# Reading a nanobody interface with a Roadblock/LAMTOR2 protein

The target, a Roadblock/LAMTOR2 domain-containing protein from Thermotogota: MLESEIQKFVMELESLSPELGIELRLINEKGESLGTELPCRVPSLSIALAVSTGTRSTTSSEGILVSVIPVNVRGNKFLLAVFGEVTQDTGYRLLSKLPELIMRSGNHGQL

The starting nanobody: QVQLQESGGGLVQPGGSLRLSCAASGFTFSEYIMSWVRQAPGEGREWVSYISSDDDDGYYARSVKGRFTIARDNVKNTLYLLMDSLKSDDTAVYYCARWSIDVESLGIRSHWGQGTQVTVSS

Structure prediction before any mutation:
Amino acid sequence: MLESEIQKFVMELESLSPELGIELRLINEKGESLGTELPCRVPSLSIALAVSTGTRSTTSSEGILVSVIPVNVRGNKFLLAVFGEVTQDTGYRLLSKLPELIMRSGNHGQL
Amino acid sequence: QVQLQESGGGLVQPGGSLRLSCAASGFTFSEYIMSWVRQAPGEGREWVSYISSDDDDGYYARSVKGRFTIARDNVKNTLYLLMDSLKSDDTAVYYCARWSIDVESLGIRSHWGQGTQVTVSS
């Protein structure tokens, strides 16, 4: 039941990529995608930094900007990963706003 | 209850300009990333631009960079798209959209307006 809901969420998350102009993935702490193949490898140091600080970690990998932020999904420790092309006009600014993609407000900011 | 209503579309010659508006209600507009998405006849939706909730900087698709400007007025709950140097390839229905990812409820929430038609023809 919980596994099924998480897999449905992963599929919905990945379907947003074309409409947002970015690529989104949910990954585990080993850097493995819970859904489809990653656009590039997420460096293990970036994951480790994000997990240890509890905050976003941004790096480049294979000419692609990658930003990861730790998330707790129904008691599971995952990371939301955002991939974009490297430019000052698009990639960096998008990735710096990654936390704003995560809904906090609803009725009471269900954090 | 979320409502988004686009306006400002029309027929324009190549090289012309238009200003699109999107009136938002039913949510705290100032807390959300807002975006413009377009759909050309017979094709899927194409992301155009987005703007963060508290920043005056926009993020743009390469096809419109340098020609389009996204802006927001959090007092009037209105999103704008200023389009300059319009080309025939910009012909589409333009939608104002609100996106969010809710990791607690496991939901992707998207709300769209009805769209406004932009037609660029010589």

The site is largely helical. The nanobody's CDR3 loop covers target Phe9, Leu13 and Leu16, while CDR1 and CDR2 meet target Leu94 and Leu101, bordered by charged Arg93, Lys97 and Glu100. Numbering is sequential along each chain, and all edits are to the nanobody. Every structure, and every verdict on whether binding rises, falls or holds, is computed rather than measured.

## Design 1

Q: Ile33 touches target Glu100 and Leu101, Gly107 grazes target Phe9, and Ile108 covers target Phe9, Glu12, Leu13 and Leu16. What follows from Ile33 to Phe, Gly107 to Met and Ile108 to Arg?

A: The trio is expected to reduce affinity sharply, so the start remains the parent. No reliable pose emerges. Arginine's charge on a hydrophobic patch is a plausible cause.

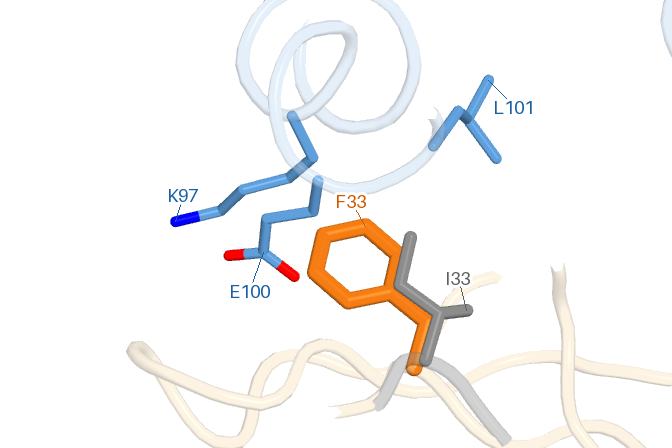
Ile33 to Phe overlaid on the parent's pose, with the old side chain gray, the new orange, and target Lys97, Glu100 and Leu101 blue. Only one of the repeated predictions is pictured each time, with dashes for its possible hydrogen bonds; the description keeps to bonds found in a majority of the models.

## Design 2

Q: CDR1's Ile33 lies against target Glu100 and Leu101, and CDR2's Tyr50 against target Leu94. What about Ile33 to Tyr with Tyr50 to Leu?

A: This pair is expected to enhance affinity and becomes the parent. Tyr33 hydrogen-bonds to the backbone of target Leu94 and contacts target Leu94, Leu98 and Leu101, while Leu50 retains target Leu94. The ring's broader reach may help, though neither edit is isolated.

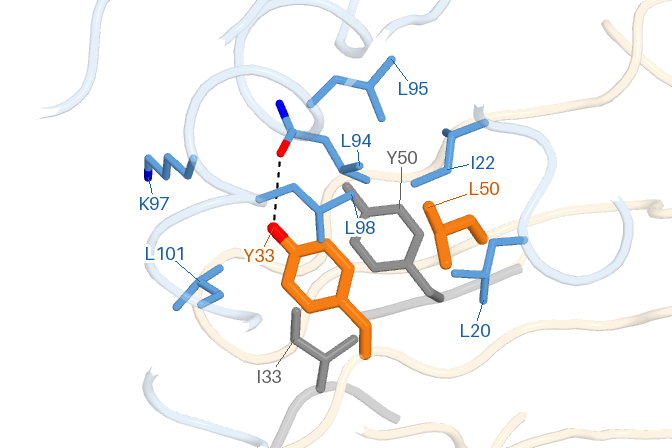
Ile33 to Tyr and Tyr50 to Leu, with target Leu94, Leu98 and Leu101.

## Design 3

Q: Tyr33 sits among those leucines, Gly58's backbone hydrogen-bonds to target Thr90, and Val103 meets target Phe9, Val71 and Met103. How do Tyr33 to Leu, Gly58 to Lys and Val103 to Gly fare?

A: They are expected to reduce affinity greatly, and the parent stays. The binder cannot be placed confidently, perhaps because two hydrophobic contacts shrink at once.

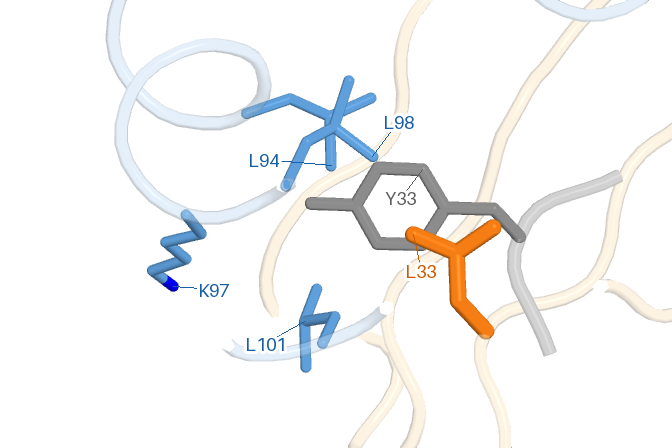
Tyr33 to Leu, with target Leu94, Leu98 and Leu101.

## Design 4

Q: Tyr33 and Leu50 share target Leu94, while CDR3's Gly107 skims target Phe9. What comes of Tyr33 to Phe, Leu50 to Tyr and Gly107 to Phe?

A: The combination is expected to enhance affinity and is carried forward. In a shifted pose, Phe33 touches target Leu101, Tyr50 hydrogen-bonds to the backbone of target Leu20, and Phe107 meets target His108. Tyr59 gains packing against target Thr90 and Arg93. These aromatic contacts may outweigh the lost bonds, including Tyr33's.

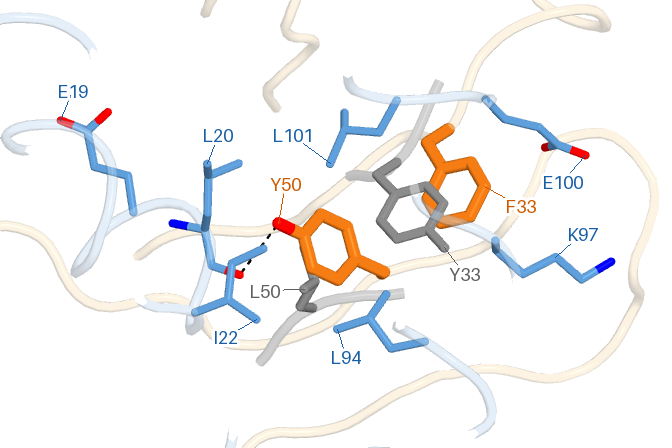
Tyr33 to Phe and Leu50 to Tyr, with target Leu20, Leu94 and Leu101.

## Design 5

Q: In CDR3, Asp102 touches target His108, and Leu106 nestles against target Glu5, Ile6, Phe9 and Val73. What do Asp102 to Arg and Leu106 to Gly do?

A: They are expected to reduce affinity steeply and are dropped. The pose is uncertain, but glycine presumably leaves the leucine's hydrophobic patch uncovered.

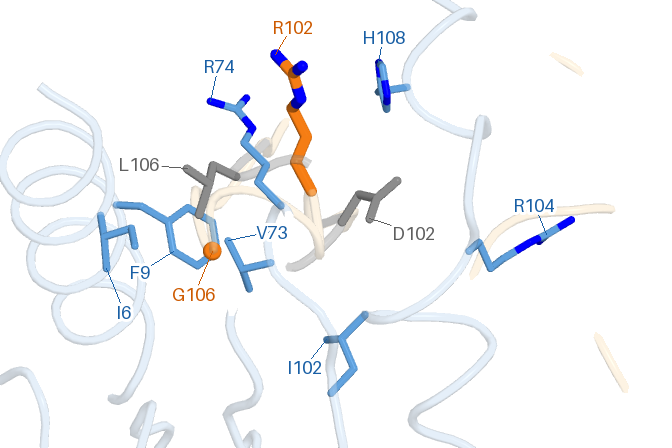
Leu106 to Gly and Asp102 to Arg on the parent's pose, with target Phe9, Val73 and His108.

## Design 6

Q: CDR2's Asp54 has no steady partner, and Leu106 occupies that same patch. What happens with Asp54 to Asn and Leu106 to Ile?

A: Though conservative, these edits are expected to reduce affinity greatly, so the parent stands. No dependable pose explains why. Isoleucine's earlier branching may fit poorly, or losing Asp54's charge may matter.

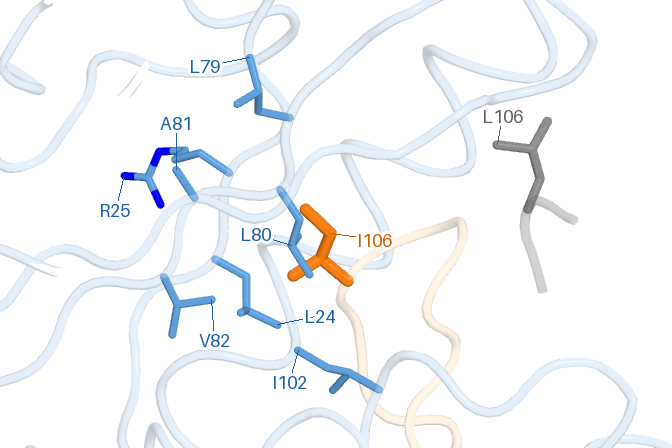
Leu106 to Ile overlaid on the parent's pose, with target Leu24, Leu80 and Ile102.

## Design 7

Q: Asp102 contacts target His108, Val103 contacts target Phe9, Val71, Leu80 and Met103, and Glu104 hydrogen-bonds to target Asn72's backbone. What of Asp102 to Ile, Val103 to Gly and Glu104 to Asp?

A: Expected to reduce affinity severely, this set is discarded. Its placement is unresolved. Shortening two adjacent CDR3 side chains could cost both packing and a hydrogen bond.

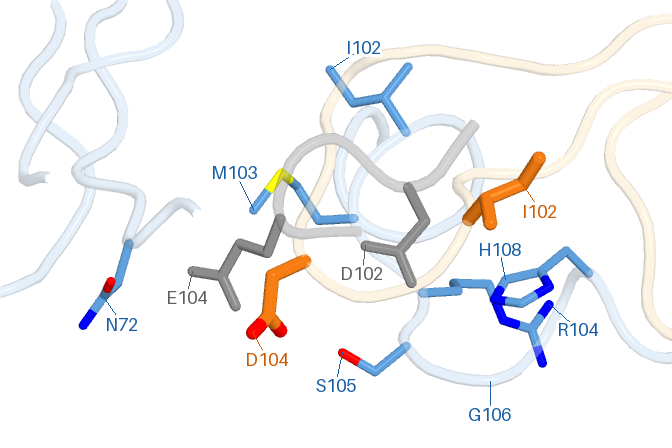
Glu104 to Asp and Asp102 to Ile on the parent's pose, with target Asn72 and His108.

## Design 8

Q: Phe33 rests on target Leu101, and CDR3's Arg109 on target Leu111. Where do Phe33 to Asp and Arg109 to Trp lead?

A: The parent stays, as the pair is expected to reduce affinity sharply. No convincing complex is predicted. A carboxylate is probably a poor partner for leucine, though the tryptophan may contribute.

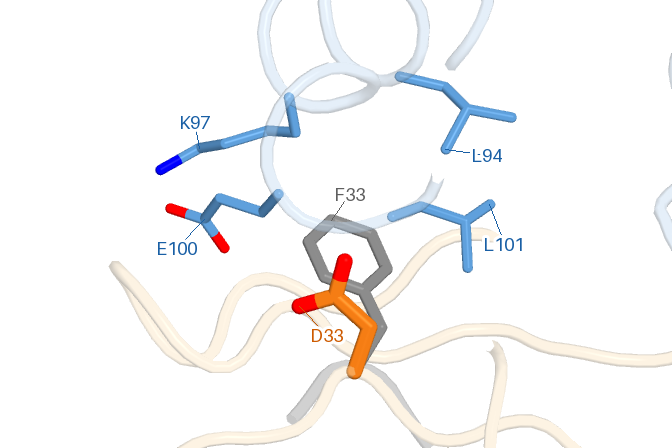
Phe33 to Asp on the parent's pose, with target Glu100 and Leu101.

## Design 9

Q: Phe33 touches target Leu101, and CDR2's Asp55 forms a salt bridge with target Lys97. How about Phe33 to Trp and Asp55 to Ser?

A: Affinity is expected to stay about the same, and the parent is retained. Trp33 spans target Leu94, Lys97 and Leu101. Ser55 makes no steady contact, but Asp57 takes over the bridge to target Lys97, which may compensate.

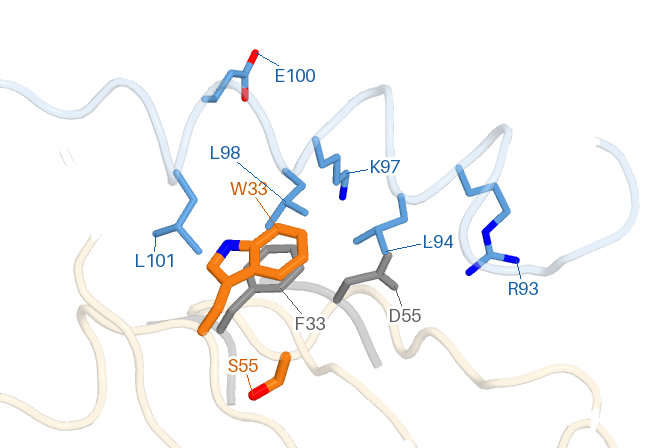
Phe33 to Trp and Asp55 to Ser, with target Leu94, Lys97 and Leu101.

## Design 10

Q: Asp57 pairs with target Arg93, Trp99 covers target Leu16, Glu19 and Leu20, and Leu106 adjoins target Ile6 and Phe9. What results from Asp57 to Gly, Trp99 to Met and Leu106 to Tyr?

A: Together they are expected to reduce affinity greatly, and none is kept. Without a trustworthy pose, a lost bridge, a lost ring and crowding at 106 all remain candidates.

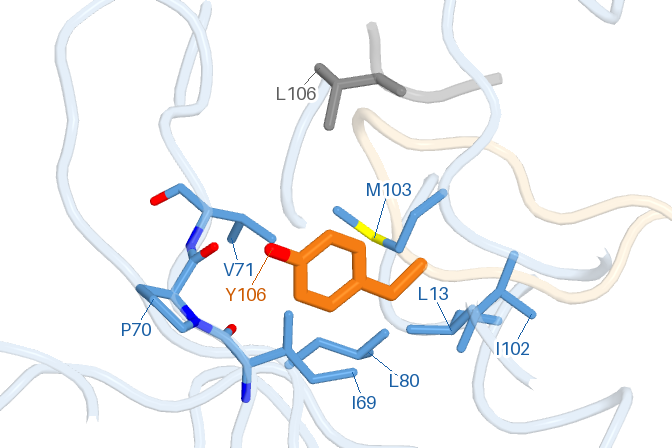
Leu106 to Tyr overlaid on the parent's pose, with target Leu13, Val71 and Leu80.

## Design 11

Q: CDR1's Glu31 brushes target Arg104 and Gln110, while Leu106 and Ile108 share target Phe9. What follows Glu31 to Met, Leu106 to Trp and Ile108 to Lys?

A: These are expected to reduce affinity steeply, leaving the parent in place. No clear binding mode appears. Bulk at 106 or charge at 108 may disrupt packing along the target helix.

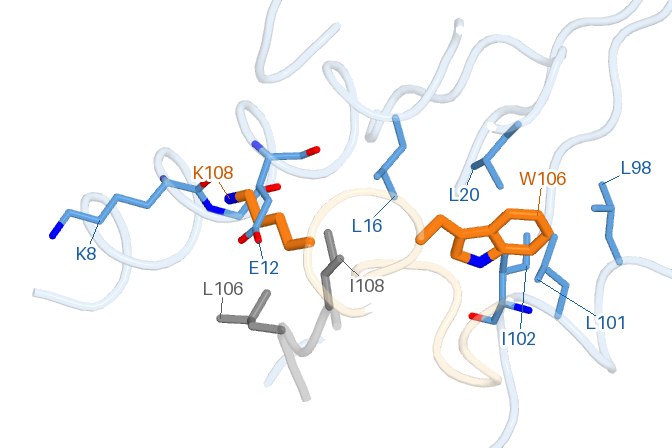
Leu106 to Trp and Ile108 to Lys on the parent's pose, with target Phe9, Glu12 and Leu16.

## Design 12

Q: Asp102 lies against target His108, and Val103 against target Phe9, Val71, Leu80 and Met103. How do Asp102 to Arg and Val103 to Ser compare?

A: The pair is expected to reduce affinity severely and is set aside. Its contacts cannot be assigned. Serine may be too polar for this hydrophobic cluster, although charge reversal at 102 could also hurt.

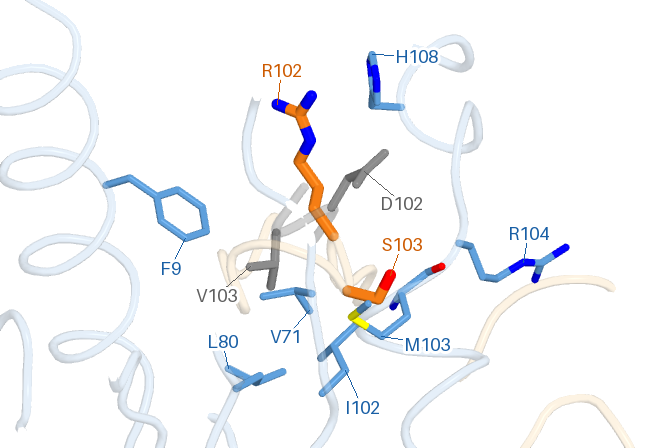
Val103 to Ser and Asp102 to Arg on the parent's pose, with target Phe9, Val71 and His108.

## Design 13

Q: Asp54 lacks a stable contact, whereas Ile108 spans target Phe9, Glu12, Leu13 and Leu16. What about Asp54 to Phe with Ile108 to Val?

A: This is expected to reduce affinity greatly, and the parent continues. With no settled pose, the cause is unclear: valine may underfill the patch, or Asp54 may matter more than its contacts suggest.

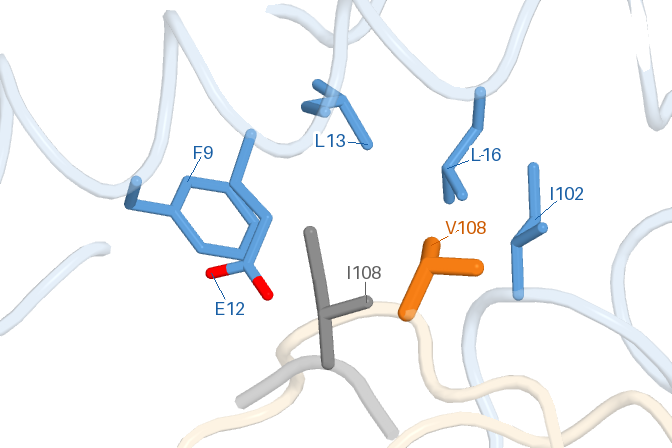
Ile108 to Val on the parent's pose, with target Phe9, Leu13 and Leu16.

## Design 14

Q: Phe33 meets target Leu101, and CDR2's Tyr59 lies along target Thr90, Arg93 and Leu94. What do Phe33 to Tyr and Tyr59 to Thr bring?

A: Both are dropped, since together they are expected to reduce affinity sharply. The pose is unreliable. Design 2 accommodates Tyr33, albeit beside Leu50, so losing Tyr59's ring seems the likelier cause.

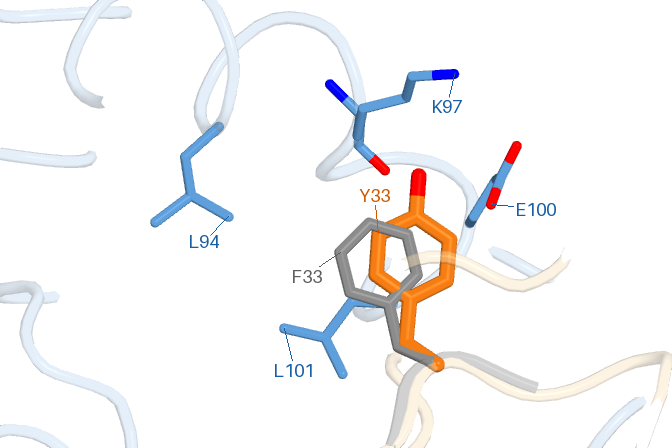
Phe33 to Tyr on the parent's pose, with target Leu94 and Leu101.

## Design 15

Q: Phe33 covers target Leu101, and Trp99 covers target Leu16, Glu19 and Leu20. What happens with Phe33 to Val and Trp99 to Asn?

A: The edits are expected to reduce affinity heavily and are not kept. Modelling finds no firm placement, possibly because removing both rings sacrifices too much nonpolar surface.

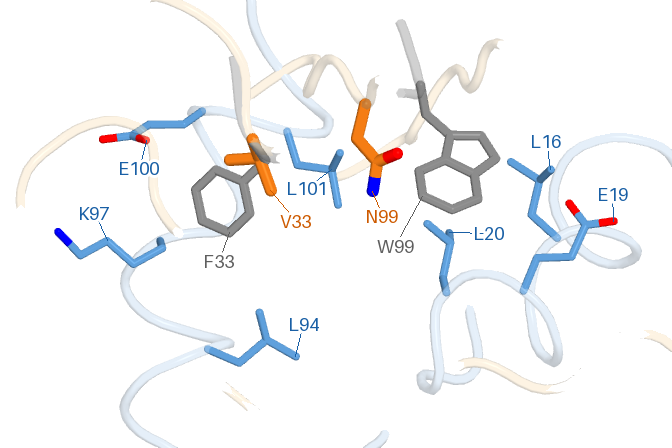
Phe33 to Val and Trp99 to Asn on the parent's pose, with target Leu16, Leu20 and Leu101.

## Design 16

Q: Glu104 touches target Val71 and hydrogen-bonds to target Asn72's backbone, while Ile108 contacts target Phe9, Glu12, Leu13 and Leu16. How do Glu104 to Asp and Ile108 to Leu fare?

A: They are expected to reduce affinity, so the parent holds. Leu108 keeps the same partners, but Asp104 only grazes target residues 71 to 74. Aspartate may be too short to sustain the hydrogen bond.

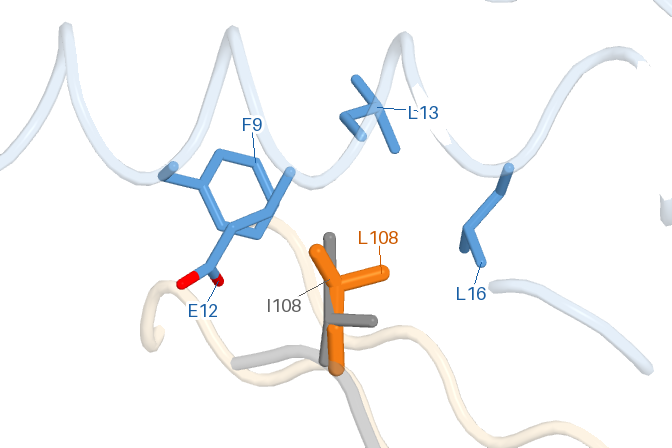
Ile108 to Leu, with target Phe9, Glu12, Leu13 and Leu16.

## Design 17

Q: CDR2's Asp57 forms a salt bridge with target Arg93, and CDR3's Trp99 rests on target Leu16, Glu19 and Leu20. What comes of Asp57 to Tyr and Trp99 to Tyr?

A: The pair is expected to enhance affinity and becomes the parent. Tyr57 lies against target Arg93 and hydrogen-bonds to it. Tyr99 hydrogen-bonds to target Glu19 while still touching target Leu20. A ring bearing a hydroxyl may suit both partly polar spots, though their contributions cannot be separated.

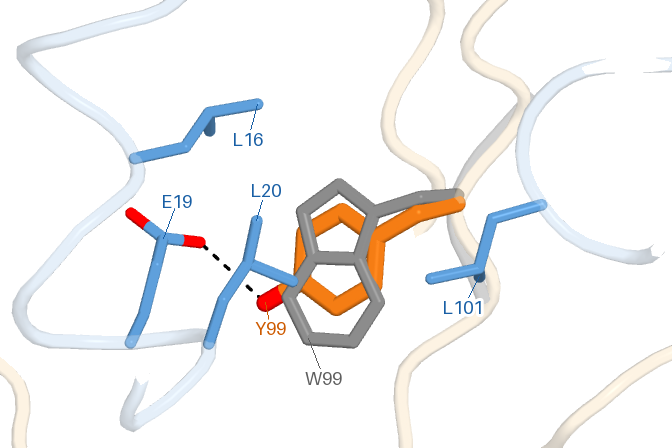
Trp99 to Tyr, with target Leu16, Glu19 and Leu20.

## What the target wants

The best overall is design 17: QVQLQESGGGLVQPGGSLRLSCAASGFTFSEYFMSWVRQAPGEGREWVSYISSDDDYGYYARSVKGRFTIARDNVKNTLYLLMDSLKSDDTAVYYCARYSIDVESLFIRSHWGQGTQVTVSS

Its net edits, Ile33 to Phe, Asp57 to Tyr, Trp99 to Tyr and Gly107 to Phe, are expected to enhance affinity greatly over the start. The interface is predicted with moderate confidence.

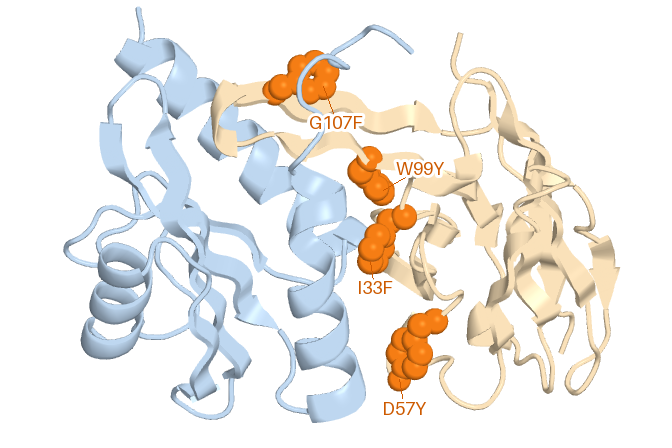
The final complex, with the target pale blue, the binder pale orange and side chains that differ from the start as orange spheres.

The predictions favor keeping the binder's aliphatic Val103, Leu106 and Ile108 around target Phe9, with Glu104 reaching target Asn72's backbone. They also favor aromatic rings at binder positions 33 and 107, facing target Leu101 and His108, and tyrosines at 50, 57, 59 and 99, where nonpolar surface meets polar groups.

They disfavor designs that put charge at binder positions 33 or 108, shrink Val103, reshape Leu106, or remove the rings at 59 or 99. Replacing Asp54 or Asp102 also accompanies large predicted losses. Because every design combines edits, each single-position preference remains an inference.